Target, the putative DNA-invertase from lambdoid prophage Rac, from Georgenia: MTRLGYVRVDRLGDDDSDQHEALRRAGVRRANIFTDTASSTTTASSRPGWRLLLEELRPGDTVVVSRLSTLGGDPTDVALTLGALELMGASVRAVHEGLDTGERPGPTLEALAVMLAPSPPTLKPSAA

Starting minibinder: MDVDERRFRALKRRFFNGDLSNLEAAFVLLAMGYALREFKRLNPDNTELAREMERVLEEAYRRLKERYEREAARR

Modelled complex:
Amino acid sequence: MTRLGYVRVDRLGDDDSDQHEALRRAGVRRANIFTDTASSTTTASSRPGWRLLLEELRPGDTVVVSRLSTLGGDPTDVALTLGALELMGASVRAVHEGLDTGERPGPTLEALAVMLAPSPPTLKPSAA
Amino acid sequence: MDVDERRFRALKRRFFNGDLSNLEAAFVLLAMGYALREFKRLNPDNTELAREMERVLEEAYRRLKERYEREAARR
Repeated sequence: MTRLGYVRVDRLGDDDSDQHEALRRAGVRRANIFTDTASSTTTASSRPGWRLLLEELRPGDTVVVSRLSTLGGDPTDVALTLGALELMGASVRAVHEGLDTGERPGPTLEALAVMLAPSPPTLKPSAA
Repeated sequence: MDVDERRFRALKRRFFNGDLSNLEAAFVLLAMGYALREFKRLNPDNTELAREMERVLEEAYRRLKERYEREAARR
């Protein structure tokens, strides 16, 4: 059972220290961290580092990210990514949200719903 | 169609600009995946039903992902 970490930055050289610190505190070894330089709006399946992570992933492993939003280009993509990981037998930890789908998947569904519902559709109706 | 269904559909429409129909489907599939994991834990002897449920879920997931990516490409 291995902890695999995933980090995404918009551009090469962007500050990723917060993500790496979160992963380090969660016990992810540096050698098990996969990284992408890709826009936050790209789908997870289009990210080459994410694809490499999936190739290493085994049932019983844990995927660790700093935030749930790291897992996809929009909330739908995040939910699809979580579903794919579940079908592969992997757990997900989102450090800043304090979530672990392997322990209590209900809180993950609740947090994702809160992330979408309290995101003010009236405050950011188009782009945000 | 009763009043509760009409109100539910109206709420879905308000989230439409956020691509909510794909999002709601994705939530349902995610919840079904978690339920399948719990079913397997509670029914370790019923591997045939678990595999059948898994096939159905994987196909539904694949179709939803294709729809989502087609719609995302059009934007």

All structures and outcomes below came from computation, not from experimental measurement.

## Round 1: D19E

Swapping in D19E left predicted binding about equal to that of the starting design, which remained the current lead. This binder loop position made no lasting target contact with either acidic side chain. Binder R37 gained a hydrogen bond to the backbone of target G102, without evident benefit.

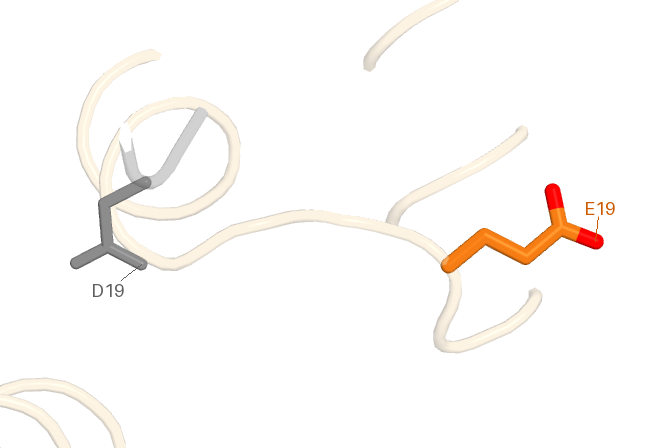
D19E, with the old binder overlaid on the new pose, the old side chain gray and the new orange; target residues, blue in close-ups, are too distant to appear. Each close-up shows one of several predicted models, with close polar atoms joined by dashes; the discussion ignores those that don't recur across predictions.

## Round 2: L29F/G33A

The predicted binding outcome for L29F/G33A was a gain, and the pair entered the current lead. On binder helix 2, L29 had made no persistent contact, whereas the larger F29 ring reached target G83 and L87. G33 had only grazed target E86, and alanine's methyl now rested against it. Binder E58 lost its contact with target L87. Added packing probably helped, but neither substitution was tested alone.

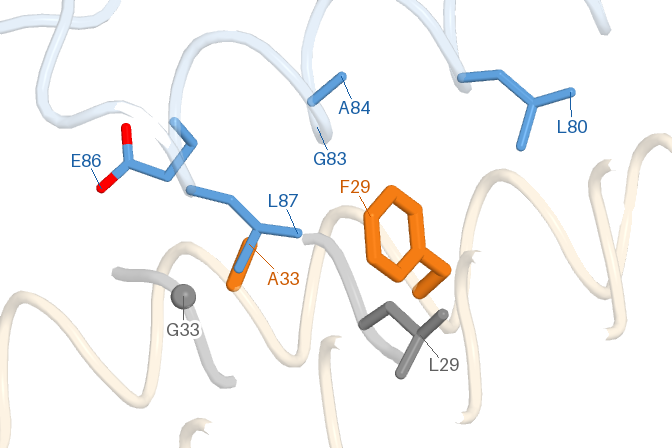
L29F/G33A with target L80, G83, A84, E86 and L87.

## Round 3: A31Q

With A31Q in place, the variant was predicted to outperform the current lead, and replaced it. Both side chains on helix 2 touched target L109, while binder A26 lost contact with target L80. These contacts did not explain the gain, although glutamine's length and amide may suit the neighboring target loop.

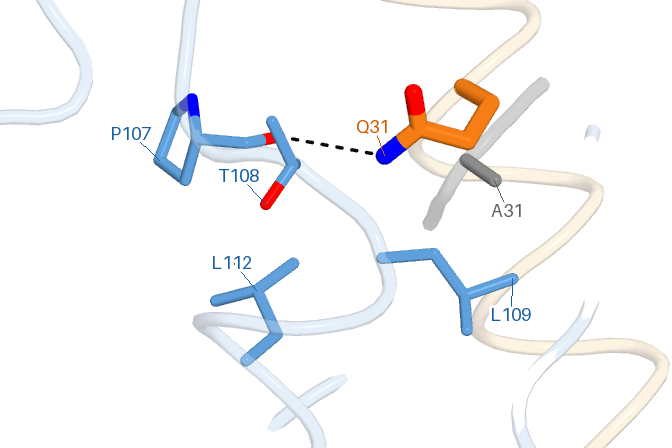
A31Q with target P107, T108, L109 and L112.

## Round 4: L30H/L57V

Introducing L30H/L57V gave a far weaker predicted binder, and the pair was dropped. Binder L30 had sat against target A79 and L82, and binder L57, on helix 3, against target L87. The variant could not be placed reliably on the target. A polar ring in a nonpolar patch, the shorter reach of valine, or both could have been responsible.

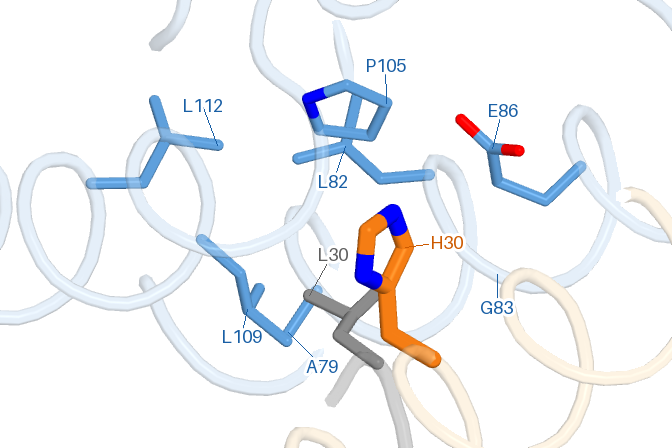
L30H with target residues including A79, L82, L109 and L112.

## Round 5: L64K

Against the current lead, the computed outcome for L64K was a large loss, so leucine stayed. L64 on binder helix 3 had lain against target L80, and the lysine variant had no dependable binding pose. A charged group was probably costly to bury where two leucines had met.

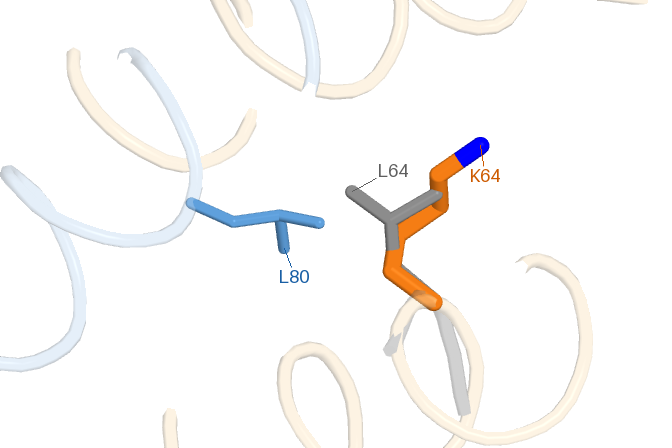
L64K overlaid on the earlier pose, beside target L80.

## Round 6: L30V/R37Q

Had L30V/R37Q been adopted, predicted binding would have fallen far below that of the current lead. Binder L30 had contacted target A79 and L82. Binder R37 had formed a salt bridge with target E86 and hydrogen bonds to the target backbone at T101 and E103. No convincing complex emerged for the variant. Valine shortens the hydrophobic reach and glutamine removes the positive charge, and either might have caused the loss.

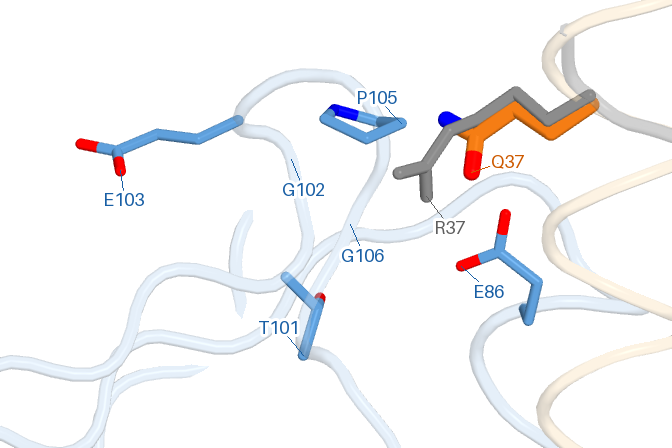
R37Q overlaid on the earlier pose, near target E86, T101, G102 and E103.

## Round 7: Y34L/Y68R

Swapping in Y34L/Y68R left the binder much weaker in the model, and neither was kept. Binder position 34 still touched target E86. On binder helix 3, Y68 had hydrogen-bonded to target D74 and spread across T43, D74, T76, D77 and L80. R68 formed salt bridges with target D74 and D77 and retained T76, but lost T43 and L80. Elsewhere, binder L30 traded target A79 for L112, and binder K65 lost a hydrogen bond to target S45. Charge pairing may have been a poor substitute for broad aromatic packing, though Y34L could also have contributed.

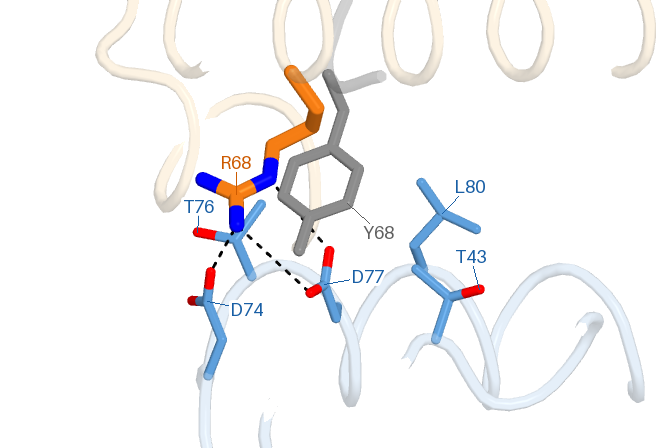
Y68R with target T43, D74, T76, D77 and L80.

## Round 8: Y34F

The predicted outcome for Y34F was a wash, and the current lead kept its tyrosine. Binder F34 held the contact with target E86 and added P105, T108 and L109. The hydroxyl therefore seemed dispensable here, and touching more residues brought no clear advantage.

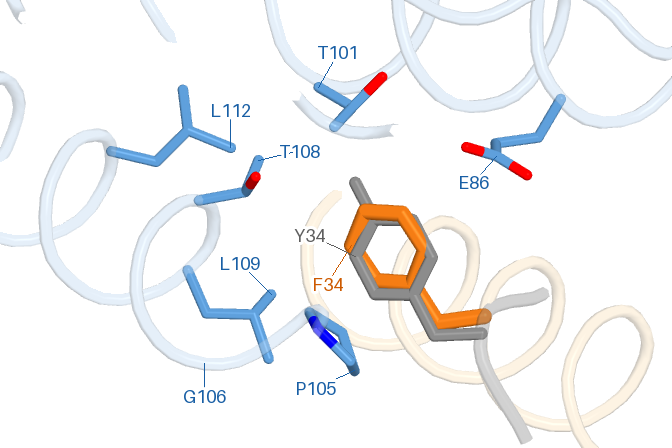
Y34F with target residues including E86, P105, T108 and L109.

## Round 9: Q31A/Y61F

When Q31A/Y61F was tried, the current lead remained the better predicted binder by a wide margin. Binder A31 still touched target L109, while F61 on binder helix 3 kept target L80 and A84 but lost L87. Binder A26 and Y34 picked up target L80 and T101, respectively, but binder L30 lost target A79 and binder K65 lost its bond to target S45. Undoing round 3 probably accounted for some of the decline, so the cost of Y61F itself stayed uncertain.

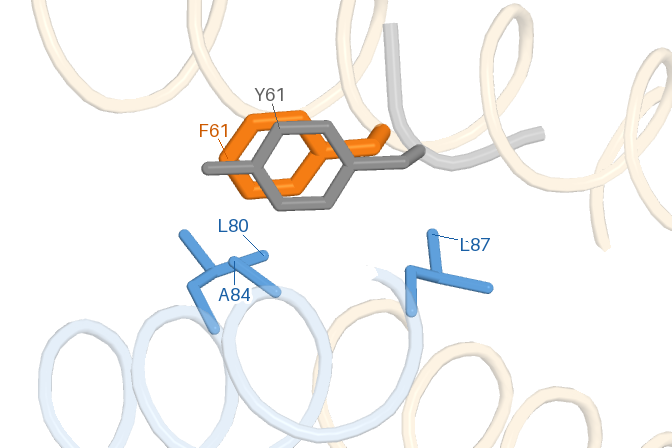
Y61F with target L80, A84 and L87.

## Round 10: F27L

Introducing F27L produced a stronger predicted binder, which became the current lead. On binder helix 2, leucine kept the ring's contacts with target L109, L112 and A113 but gave up L116. Binder L30 now reached target L112 and binder Y34 reached target G106, although the bond from binder K65 to target S45 disappeared. The smaller hydrophobic side chain may have let its neighbors settle more snugly.

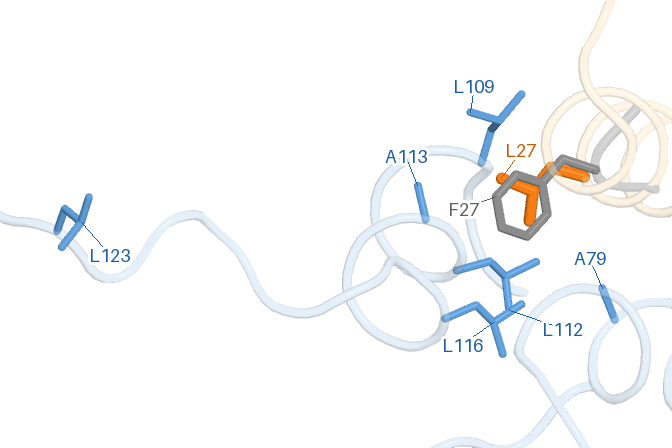
F27L with target residues including L109, L112, A113 and L116.

## Round 11: R37Q/L57D

Relative to the current lead, R37Q/L57D came out as a large loss in predicted binding and was discarded. No reliable pose was found. Glutamine could not supply the salt bridge that binder R37 had made with target E86, and aspartate put a charge where binder L57 had met target L87. Both seemed chemically unfavorable, but their effects could not be separated.

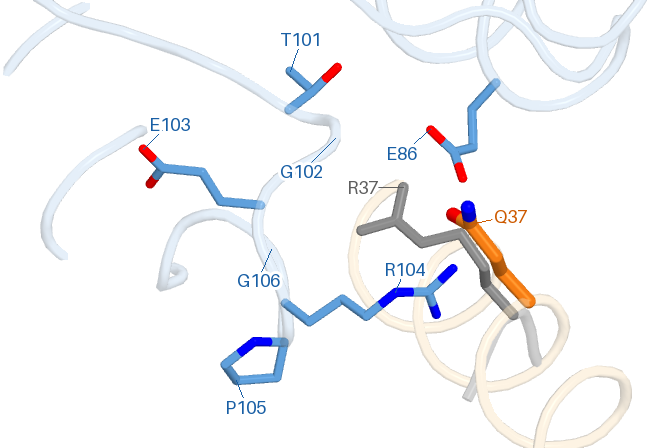
R37Q overlaid on the earlier pose, near target E86 and T101 through G106.

## Round 12: N22L/Y34F

Had N22L/Y34F gone ahead, it would have given a weaker predicted binder than the current lead. On binder helix 2, N22 had only brushed target T76, and leucine made fuller contact. Binder F34 kept target E86 but exchanged G106 and P107 for T101, T108 and L109. Binder K65 regained its bond to target S45, but binder L27, F29 and Q31 lost, respectively, target A113, L87 and a backbone hydrogen bond to P107. Round 8 pointed suspicion at N22L, although Y34F had been neutral only in an earlier lead.

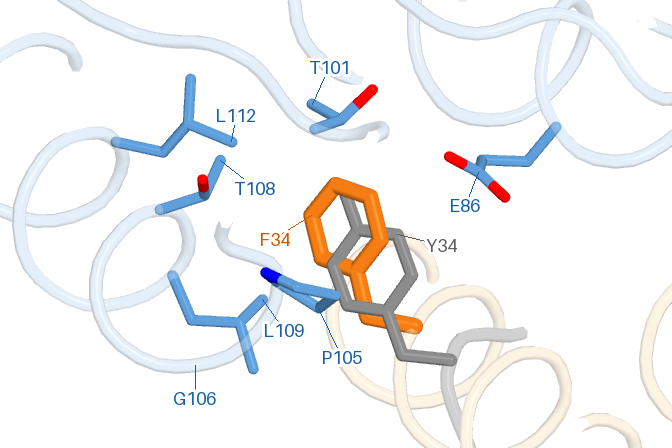
Y34F with target residues including E86, T101, T108 and L109.

## Round 13: F29Y/L64V

Swapping in F29Y/L64V sharply weakened modelled binding, and the current lead stood. Binder Y29 kept target G83, exchanged L87 for L80, and hydrogen-bonded to the target backbone at G83 and A84. Binder V64 still touched target L80. Binder A26 and Y34 gained contacts, but binder L27 lost target A113, binder L30 lost target L112, and binder Q31 lost its bond to target P107. The new hydrogen bonds apparently did not make up for disturbed packing, whichever substitution caused it.

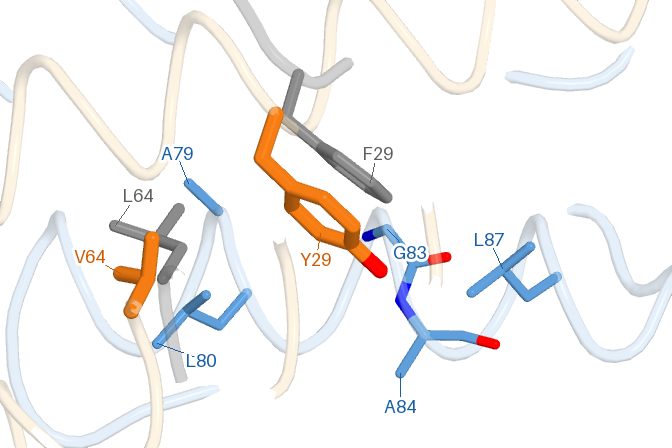
F29Y/L64V with target A79, L80, G83, A84 and L87.

## Round 14: Q31N/R41I

The computed binding outcome for Q31N/R41I was a large loss, and the pair was set aside. Binder Q31 had bonded to the backbone of target P107 and lain against T108 and L109. Binder R41 had touched target R104 despite their like charges. Neither replacement held a lasting contact, and the binder shifted, losing contacts with target A113, L87 and G106. Asparagine may have been too short to reach the loop, and any relief of charge repulsion did not rescue the pair.

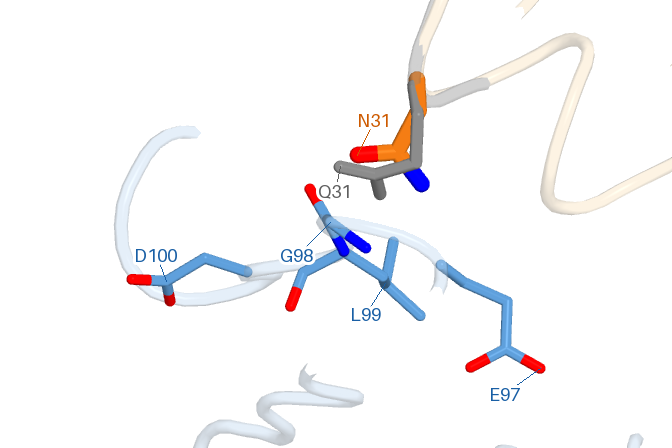
Q31N, with the old binder overlaid on the new pose, near target E97, G98, L99 and D100.

## Round 15: L23K

With L23K in place, the variant fell far short of the current lead in predicted binding and was dropped. L23 on binder helix 2 had rested on target P75, and the variant had no trustworthy pose. The nonpolar proline ring probably offered nothing to compensate for lysine's charge.

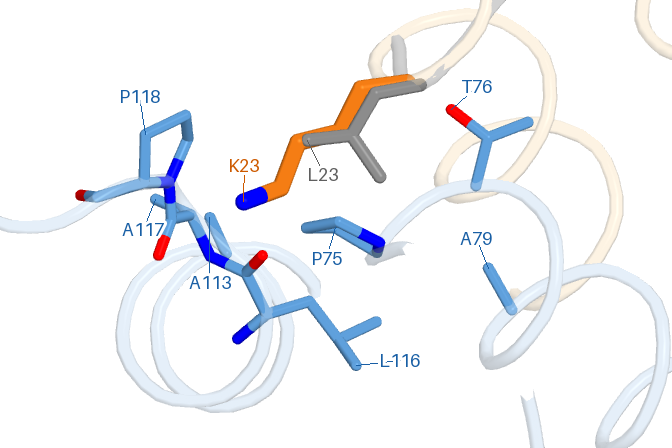
L23K overlaid on the earlier pose, near target P75, T76, A79 and L116.

## Round 16: L30Q

Introducing L30Q left a far weaker predicted binder, so leucine was retained. Binder L30 had nestled among target A79, L82 and L112, and with glutamine the complex could not be modelled reliably. This single substitution suggested that the patch needs a nonpolar partner. The paired trials of histidine and valine were consistent with a need for both hydrophobicity and leucine's shape.

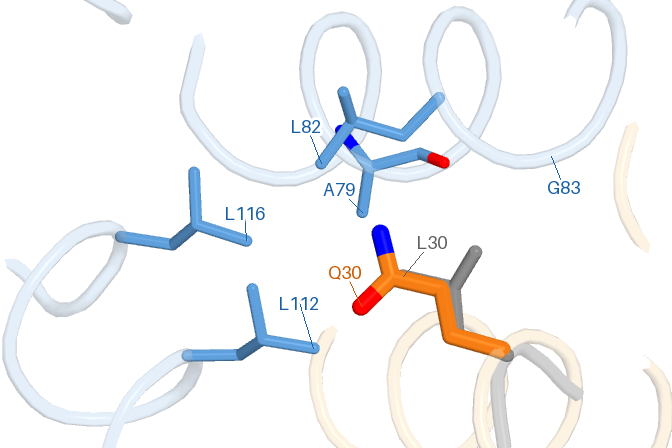
L30Q overlaid on the earlier pose, near target A79, L82, G83, L112 and L116.

## Final design

The best design carried F27L/L29F/A31Q/G33A and was predicted to bind far better than the start, with a confidently modelled interface.

Final sequence: MDVDERRFRALKRRFFNGDLSNLEAALVFLQMAYALREFKRLNPDNTELAREMERVLEEAYRRLKERYEREAARR

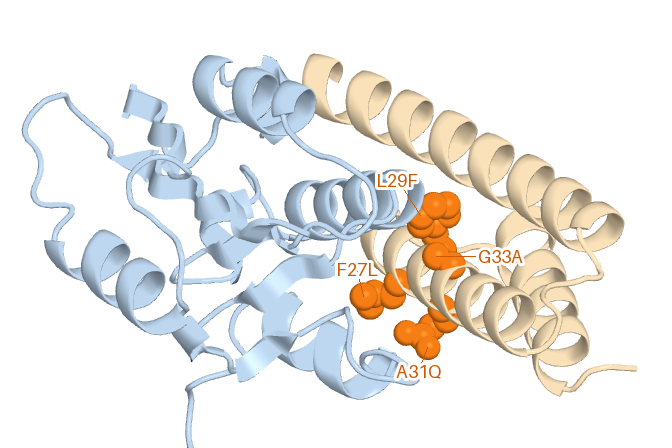
The final complex, with the target pale blue, the binder pale orange and side chains that differ from the start as orange spheres.

The predictions favored a hydrophobic binder face laid across the target's helices. On binder helix 2, this meant L23 against target P75, L30 among target A79, L82 and L112, and leucine rather than phenylalanine at 27, against target L109, L112 and A113. Binder F29, over target G83 and L87, was favored together with A33. On helix 3, binder L57, Y61 and L64 covered target L80, A84 and L87.

Around that core, the predictions favored long polar side chains: binder Q31 reaching the backbone of target P107 and, on evidence from paired substitutions only, binder R37 pairing with target E86 and binder Y68 bonding to target D74. Binder position 34 accepted either tyrosine or phenylalanine when changed alone. The clearest things to avoid were lysine at binder positions 23 and 64 and glutamine at 30. Variants that gained salt bridges or hydrogen bonds while giving up established packing were also disfavored.